Q: The target is an ankyrin from Stackebrandtia nassauensis, with the sequence: MSSEEQAELDERLFTAVNDDDVDAAKALVKQGANVNALDDRHDTPWLVTGVTGSVDMLEALLPGEPDVTIRNRFGGTSLIPACERGHADYVAAVLERTDVDVDHVNDLGWTGLLEAVVLGDGSDPYQEIVASLIYHDADVNLADADGVTPLAHARQRGQDTVAKLLTEAGARE

The starting minibinder is: MKEFTPKDARKFANRSNDPELVYFAKLMPFVEEKFGKEFADKAKEILRENDPETARKKIEELFSEYGLTFDEDLEKFRDEYGN

Structure prediction before any mutation:
């Protein structure tokens, strides 16, 4: 396959992923489209799945062997935007189906757990995300670079249920 | 004007319970690219020089000066640049 043919295939995969066209994505991956191809925004087709929260697209891209360690332009993996955006089913799926580091730290010094608490609103999807992270052995005491723990953030924000989940898992301020 | 770094965004997050404003602070490295230098310089100054409640108000006013609506256009910015 020529480099031009590969580039066209990869561009079609990005289009399919951005449009949530799962059937097209499956076909393109089978044709050799690169799930790890970087676009001009420093995203990959795989990284976009964390932003959209599409479990079906996650499944479609897995045969393409995504590199779960590739960092977006915030220094995160696909897990972190999914935590931030409240994509609870995606968080559960990516932790179940891949070896993504549950405690990966982005360029702001935040893990997925910290982003779910700081940028979330304590509603049901974020409670489910916190529970999933705990189930997959997230370090509930891993503080931000200023030493503020997930529990301290949750209490500051009045997220009583999130705070309860964290304390039951051994979190401290 | 000094750069608004990830450290600055994190420090802002420790002072604010407003998730939309914290998210805007997280996106500050990309604000100049999206909205231009004048907008970005004003936004940086607002976030640095004000308590969070005042900063929210001034950021909304800044968006309005440019024909934008903070809540709606932050979401579009987030979709375009957010990860």
């Amino acid at each position: 396959m020529s480099s031009e043919e590969q580039a066209e295939l990869d561009e079609r995969l990005f289009t399919a992923v951005n449009d949530d066209d799962v059937d097209a994505a499956k076909a393109l991956v089978k044709q050799g489209a690169n799930v790890n191809a970087l676009d001009d925004r420093h995203d990959t087709p795989w990284l976009v799945t964390g932003v959209t929260g599409s479990v079906d697209m996650l499944e479609a891209l897995l045969p393409g062997e995504p590199d779960v360690t590739i960092r977006n332009r915030f220094g995160g993996t696909s897990l972190i935007p999914a935590c931030e955006r409240g994509h609870a089913d995606y968080v559960a799926a990516v932790l179940e189906r891949t070896d993504v580091d549950v405690d990966h730290v982005n360029d702001l010094g935040w893990t997925g757990l910290l982003e779910a608490v700081v940028l979330g609103d304590g509603s049901d999807p974020y409670q489910e995300i916190v529970a999933s992270l705990i189930y997959h052995d997230a370090d509930v005491n891993l503080a931000d670079a200023d030493g503020v723990t997930p529990l301290a953030h949750a209490r500051q924000r009045g997220q009583d249920t999130v705070a309860k989940l964290l304390t039951e898992a051994g979190a401290r301020e | 004007m000094k750069e608004f770094t990830p450290k600055d965004a994190r420090k802002f997050a420790n002072r604010s319970n407003d998730p939309e404003l914290v998210y805007f602070a997280k996106l500050m490295p990309f604000v100049e690219e999206k909205f231009g230098k004048e907008f970005a310089d004003k936004a940086k100054e607002i976030l640095r020089e004000n308590d969070p409640e005042t900063a929210r108000k001034k950021i909304e006013e800044l968006f309005s000066e440019y024909g934008l609506t903070f809540d709606e256009d932050l979401e579009k910015f987030r979709d375009e640049y957010g990860n």

A: The structures and outcomes discussed here are computed, so they are plausible predictions that no measurement has confirmed.

Q: What does the binder mutation N83Q do?

A: It is predicted to bind more tightly. N83, the binder's last residue, lies against the target's V51 and F74. Glutamine gives up V51 but keeps F74, touches P81, and hydrogen-bonds to E115 and, through its backbone, to R85. The extra reach probably lets its amide find a polar partner. N83Q is carried forward.

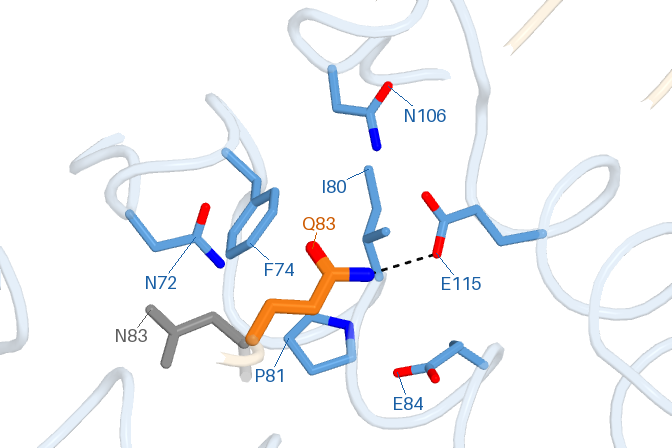
N83Q near the target's F74, P81, E84 and E115, with the old side chain gray, the new one orange and target residues blue. Throughout, dashed lines are the polar contacts of just the one model drawn; a bond that most other predictions lack is treated as absent in the text.

Q: What happens when V22I+Y23Q is added in helix 2?

A: Computed binding goes up. V22 touches the target's L119, while the larger isoleucine reaches V118 too, covering more of this hydrophobic patch. Y23 rests against the target's E84 and L119, whereas glutamine donates a hydrogen bond to E84. Either change could help, and this step cannot separate them. Both stay.

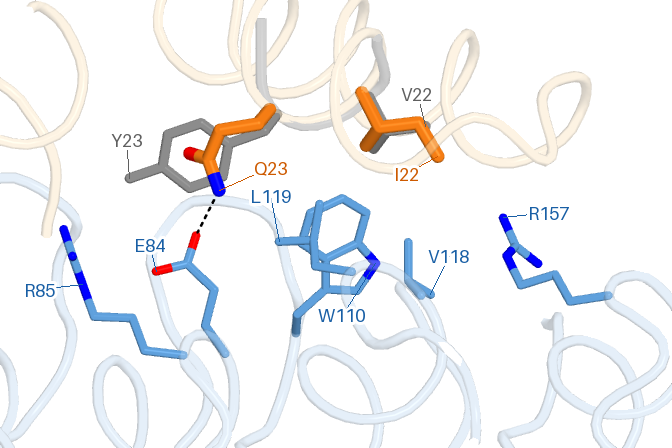
V22I+Y23Q beside the target's E84, V118 and L119.

Q: How does N14R+P19K+Q83N fare?

A: Predicted affinity is higher. In helix 1, R14 trades asparagine's hydrogen bond to the target's D146 for packing against V148, keeping the backbone bond to Q156. K19 touches the target's L119, as proline does. Returning to N83 gives up P81, E84 and E115 on the target but retains F74 and R85. The contacts do not single out a cause. This becomes the best design so far.

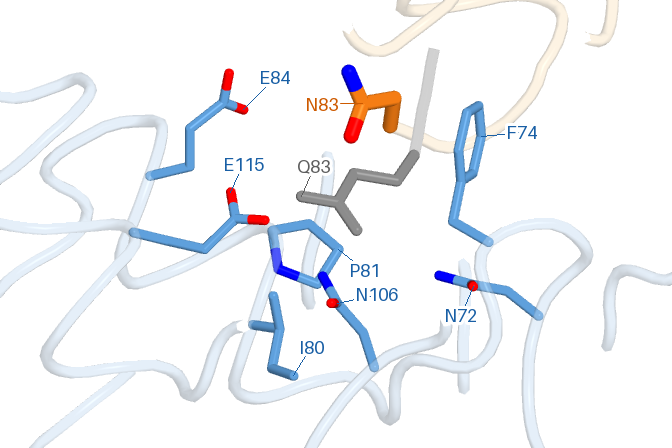
Q83N with the target's F74, P81, E84 and E115.

Q: What about the aromatic set Q23Y+Y81F+N83F?

A: It is predicted to bind much more weakly. Y23 lies against the target's E84 and L119 without glutamine's hydrogen bond. In helix 5, F81 keeps the target's R73 but exchanges F74 for R41, and F83 has the same partners as asparagine. Losing polar groups along this charged surface may be costly, though no one mutation can be blamed. The set is dropped.

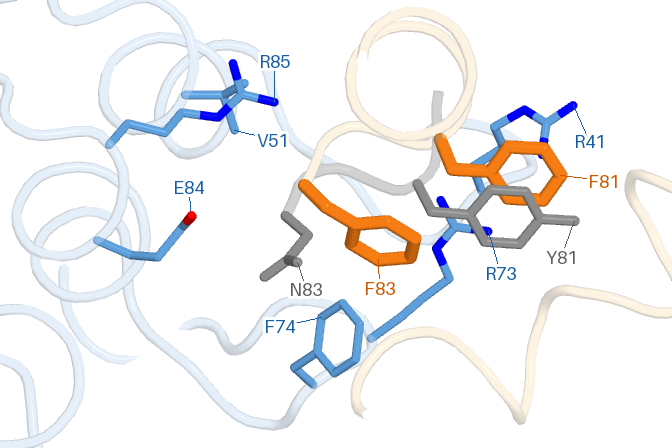
Y81F+N83F near the target's R41, R73, F74 and R85.

Q: The next step is F30L+E33S, in helix 2. What is the result?

A: The pair is computed to be unfavorable and is not kept. L30 still meets the target's R73 and F74, but a flat aromatic ring may suit that arginine and phenylalanine better. E33 only grazes R73, and serine has no lasting contact. Removing a negative charge near the arginine could also contribute.

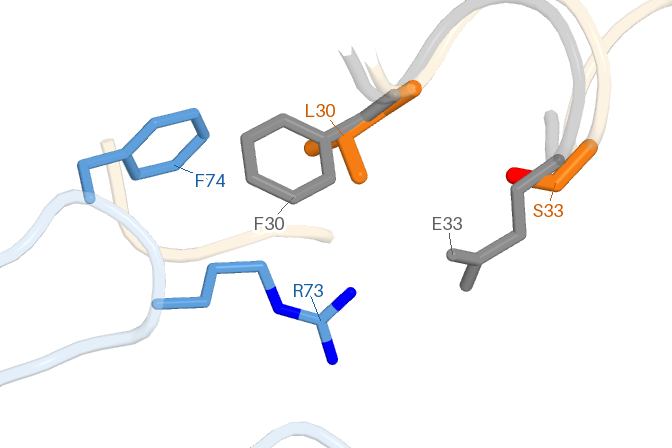
F30L+E33S next to the target's R73 and F74.

Q: And Q23Y+D71S+F77L?

A: Computed binding goes down. Y23 keeps the target's L119 but loses the hydrogen bond to E84. Binder positions 71 and 77, in helix 5, make no steady contact with the target before or after. Nearby, however, the binder's E75 and D79 lose their salt bridges to the target's R85, which may outweigh new contacts made by its K26 and N83. None of these mutations is retained.

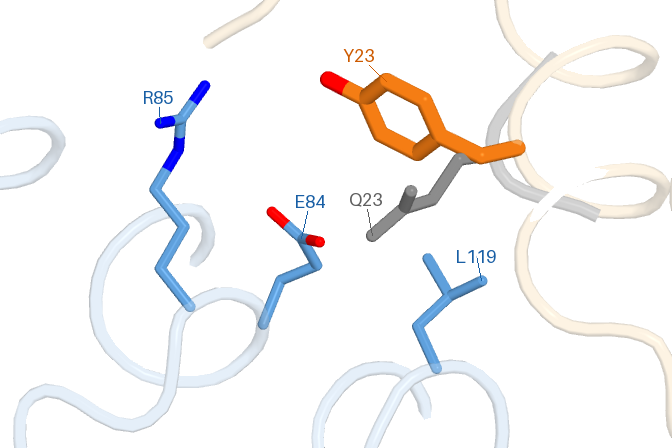
Q23Y with the target's E84, R85 and L119.

Q: What does A13E+Q23F do?

A: Predicted affinity is far lower, and the model cannot place the binder reliably, so the new contacts are unknown. In the best design so far, A13 of helix 1 sits against the target's W110, with its backbone bonded to R157. Glutamate may be too large and too charged for that spot, and phenylalanine at 23 cannot hydrogen-bond to the target's E84. The pair is discarded.

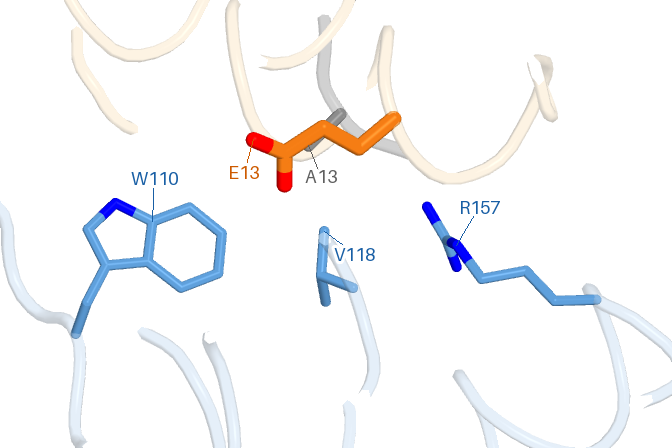
A13E near the target's W110, V118 and R157.

Q: What is the effect of D79N in helix 5?

A: Computed binding is about the same. The aspartate's salt bridge with the target's R85 becomes a hydrogen bond from the similarly shaped amide. A neutral partner seems sufficient here, perhaps because the binder's E75 still offers R85 a negative charge. With no clear gain, D79 remains.

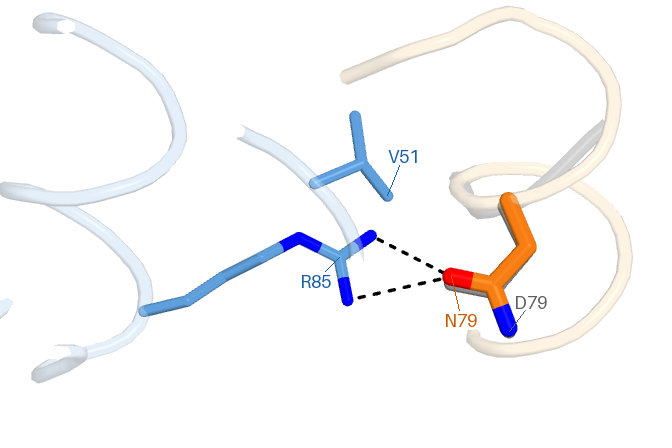
D79N beside the target's V51 and R85.

Q: How does Q23Y behave on its own?

A: It is predicted to bind more weakly. Tyrosine touches the target's E84 and L119, but glutamine already touches L119 and also hydrogen-bonds to E84. With the mutation isolated, the likely reading is that this bond is worth more than the ring's bulk. It may explain part of the losses in the combinations containing Q23Y. Q23 stays.

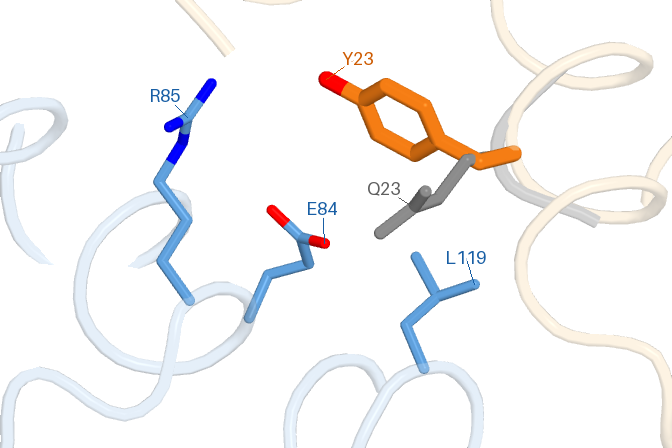
Q23Y alone, with the target's E84, R85 and L119.

Q: What about I22A?

A: Computed binding drops sharply. Isoleucine covers the target's V118 and L119, while alanine's methyl group scarcely reaches L119. The binder's R10 also loses packing against the target's L108, D144 and D146. Position 22 appears to be a hydrophobic anchor that needs enough bulk to fill its space, so I22 is kept.

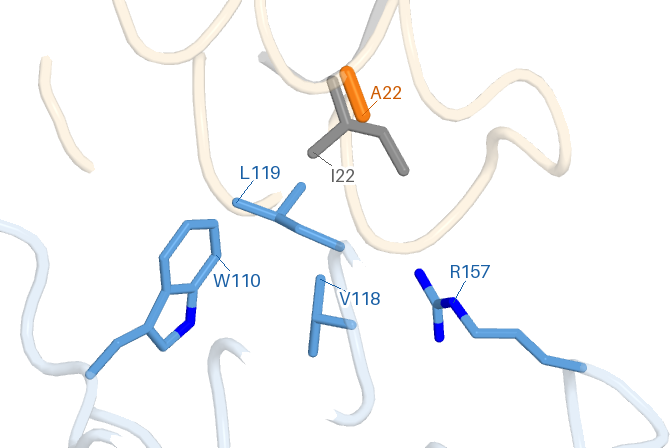
I22A facing the target's W110, V118 and L119.

Q: What happens with R10N in helix 1?

A: Predicted affinity is lower. R10 stretches along the target's L108, W110, D144 and A145, forms a salt bridge with D146 and hydrogen-bonds to the L108 backbone. Asparagine preserves that backbone bond and both touches and hydrogen-bonds to W110, but loses the rest. These acidic loops seem to prefer a long, positive side chain, and R10 stays.

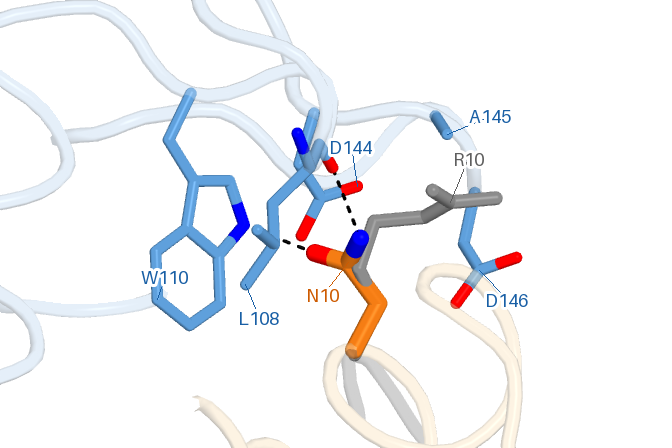
R10N among the target's L108, W110, D144, A145 and D146.

Q: And R10N+R14K together?

A: This too is computed to be unfavorable. N10 again lacks the salt bridge with the target's D146. K14 does what arginine does, lying against the target's V148 and bonding to Q156 through its backbone. Since R10N alone gives a similar outcome, it probably accounts for the loss, and lysine offers no evident rescue. Neither is adopted.

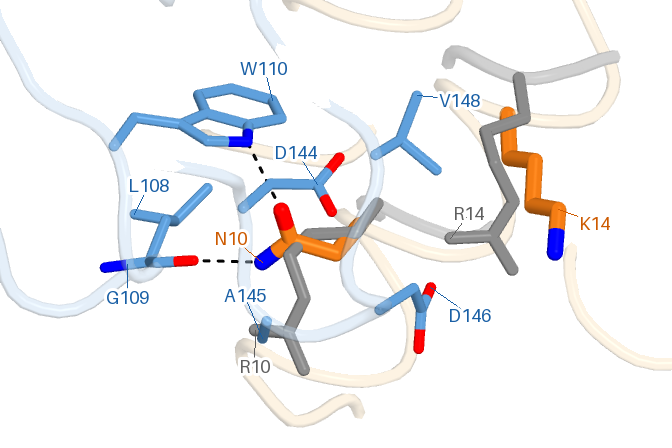
R10N+R14K near the target's W110, D146 and V148.

Q: What does N17T do, in the loop between helices 1 and 2?

A: Predicted affinity is essentially unchanged. N17 hydrogen-bonds to the target's Q156 and rests against R157, while threonine only brushes them. Those side-chain contacts apparently add little, perhaps because water can satisfy the same polar groups. The best design so far keeps N17.

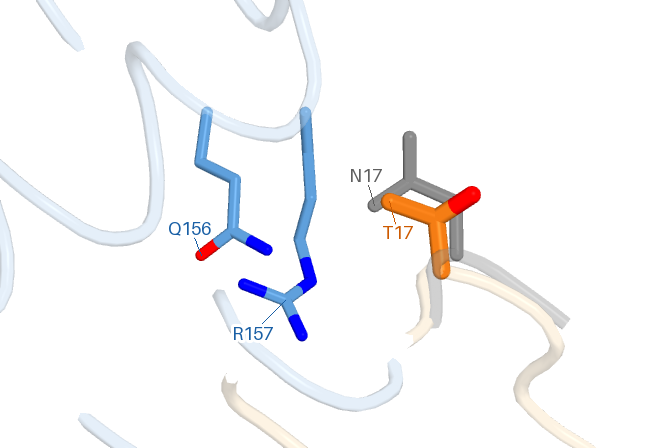
N17T beside the target's Q156 and R157.

Q: How does R10F+K26F+E80D turn out?

A: It is predicted to bind far more weakly, with no dependable model of the complex. All the replaced residues form salt bridges with the target: R10 with D146, K26 in helix 2 with E84 and E115, and E80 in helix 5 with R41. Phenylalanines cannot pair with acids, and the shorter aspartate may not reach as well. Their separate costs are unknown, and all are rejected.

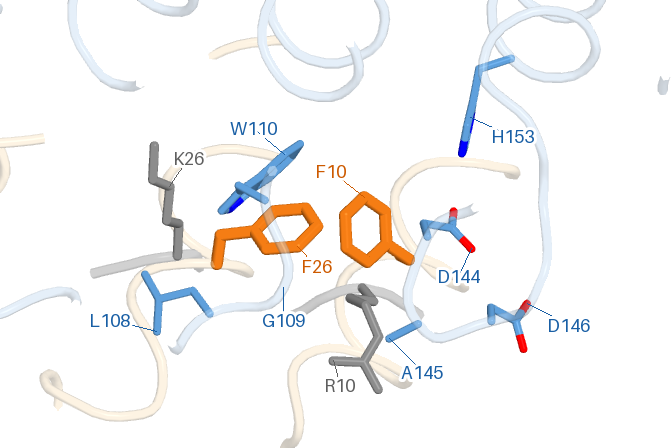
R10F+K26F with the target's L108, W110, D144 and D146.

Q: What about P6Y+I22L+F30Q?

A: Computed binding falls steeply, and again the binder's placement is uncertain. In the best design so far, P6 in helix 1 touches the target's L108, I22 covers V118 and L119, and F30 meets R73 and F74. Tyrosine adds bulk, leucine branches differently and glutamine replaces a ring with a polar group. Any of these could spoil the fit, and none is carried forward.

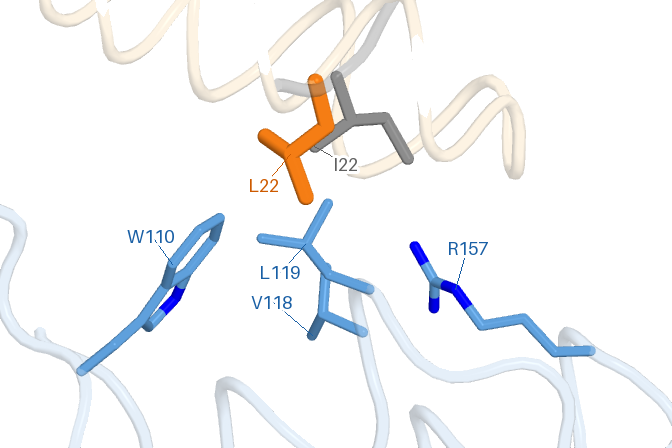
I22L, laid onto the earlier design's pose, near the target's W110, V118 and L119.

Q: What is the outcome of A13D+E75Q?

A: The pair is computed to be strongly unfavorable, and no trustworthy arrangement of the complex emerges. Aspartate would put a charge where alanine meets the target's W110, and glutamine would remove E75's salt bridge with the target's R85. Both variants with an acid at 13 fare badly, which casts suspicion on that position, although each includes another mutation. A13 and E75 stay.

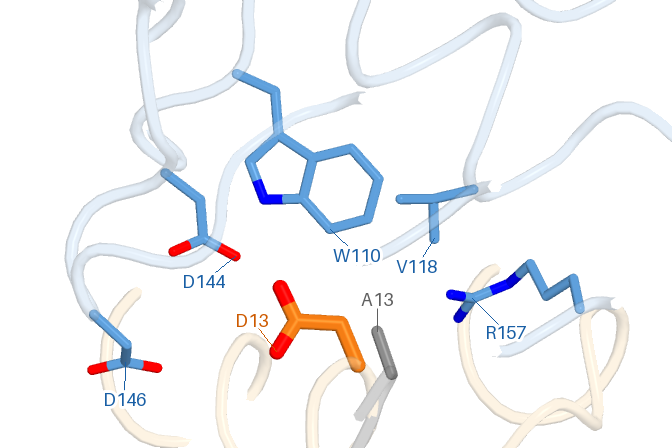
A13D near the target's W110, D144, D146 and R157.

Q: What does D8E in helix 1 do?

A: It is predicted to bind much more tightly. Neither residue has a steady contact with the target, and the binder's R10 even loses some packing against the target's L108, so the contacts do not explain the gain. Glutamate generally favors helices more than aspartate and might steady helix 1, but that is conjecture. D8E is kept.

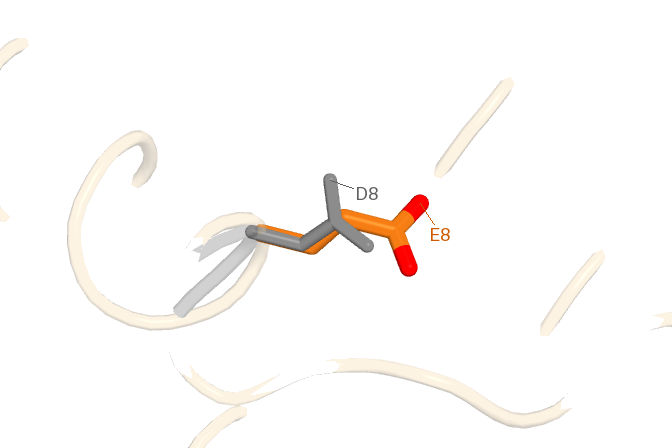
D8E, with no target residue close enough to be drawn.

Q: Which design is best overall?

A: The one carrying D8E+N14R+P19K+V22I+Y23Q, with position 83 back at its original asparagine. Its predicted affinity is far higher than the starting design's, and its interface is modelled with confidence.

Its sequence is: MKEFTPKEARKFARRSNDKELIQFAKLMPFVEEKFGKEFADKAKEILRENDPETARKKIEELFSEYGLTFDEDLEKFRDEYGN

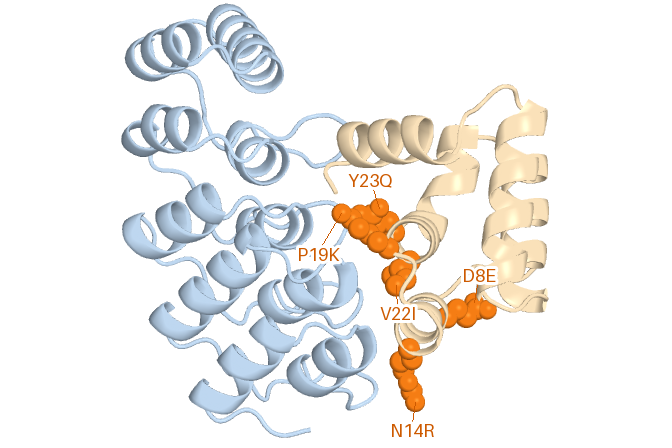
The final complex, with the target pale blue, the binder pale orange and side chains that differ from the start as orange spheres.

Q: What does this target want from a binder?

A: The predictions favor hydrophobic packing flanked by matched polar groups. The clearest preferences are a bulky hydrophobic residue, isoleucine, at binder position 22 against the target's V118 and L119, a long positive arginine at 10 reaching D146, and glutamine at 23 hydrogen-bonding to E84. They also favor glutamate over aspartate at 8, away from the interface.

Combined mutations give less certain support for a small residue at 13 against the target's W110, an aromatic ring at 30 against R73 and F74, and lysine at 26 between E84 and E115. Acidic residues in helix 5 complement the target's R41 and R85, although position 79 tolerates asparagine, just as loop position 17 tolerates threonine.

The predictions argue against shrinking position 22 to alanine, removing the charge and reach at 10, or putting tyrosine at 23. More tentatively, they discourage acids at 13 and aromatic rings in place of the side chains that pair with the target's acids.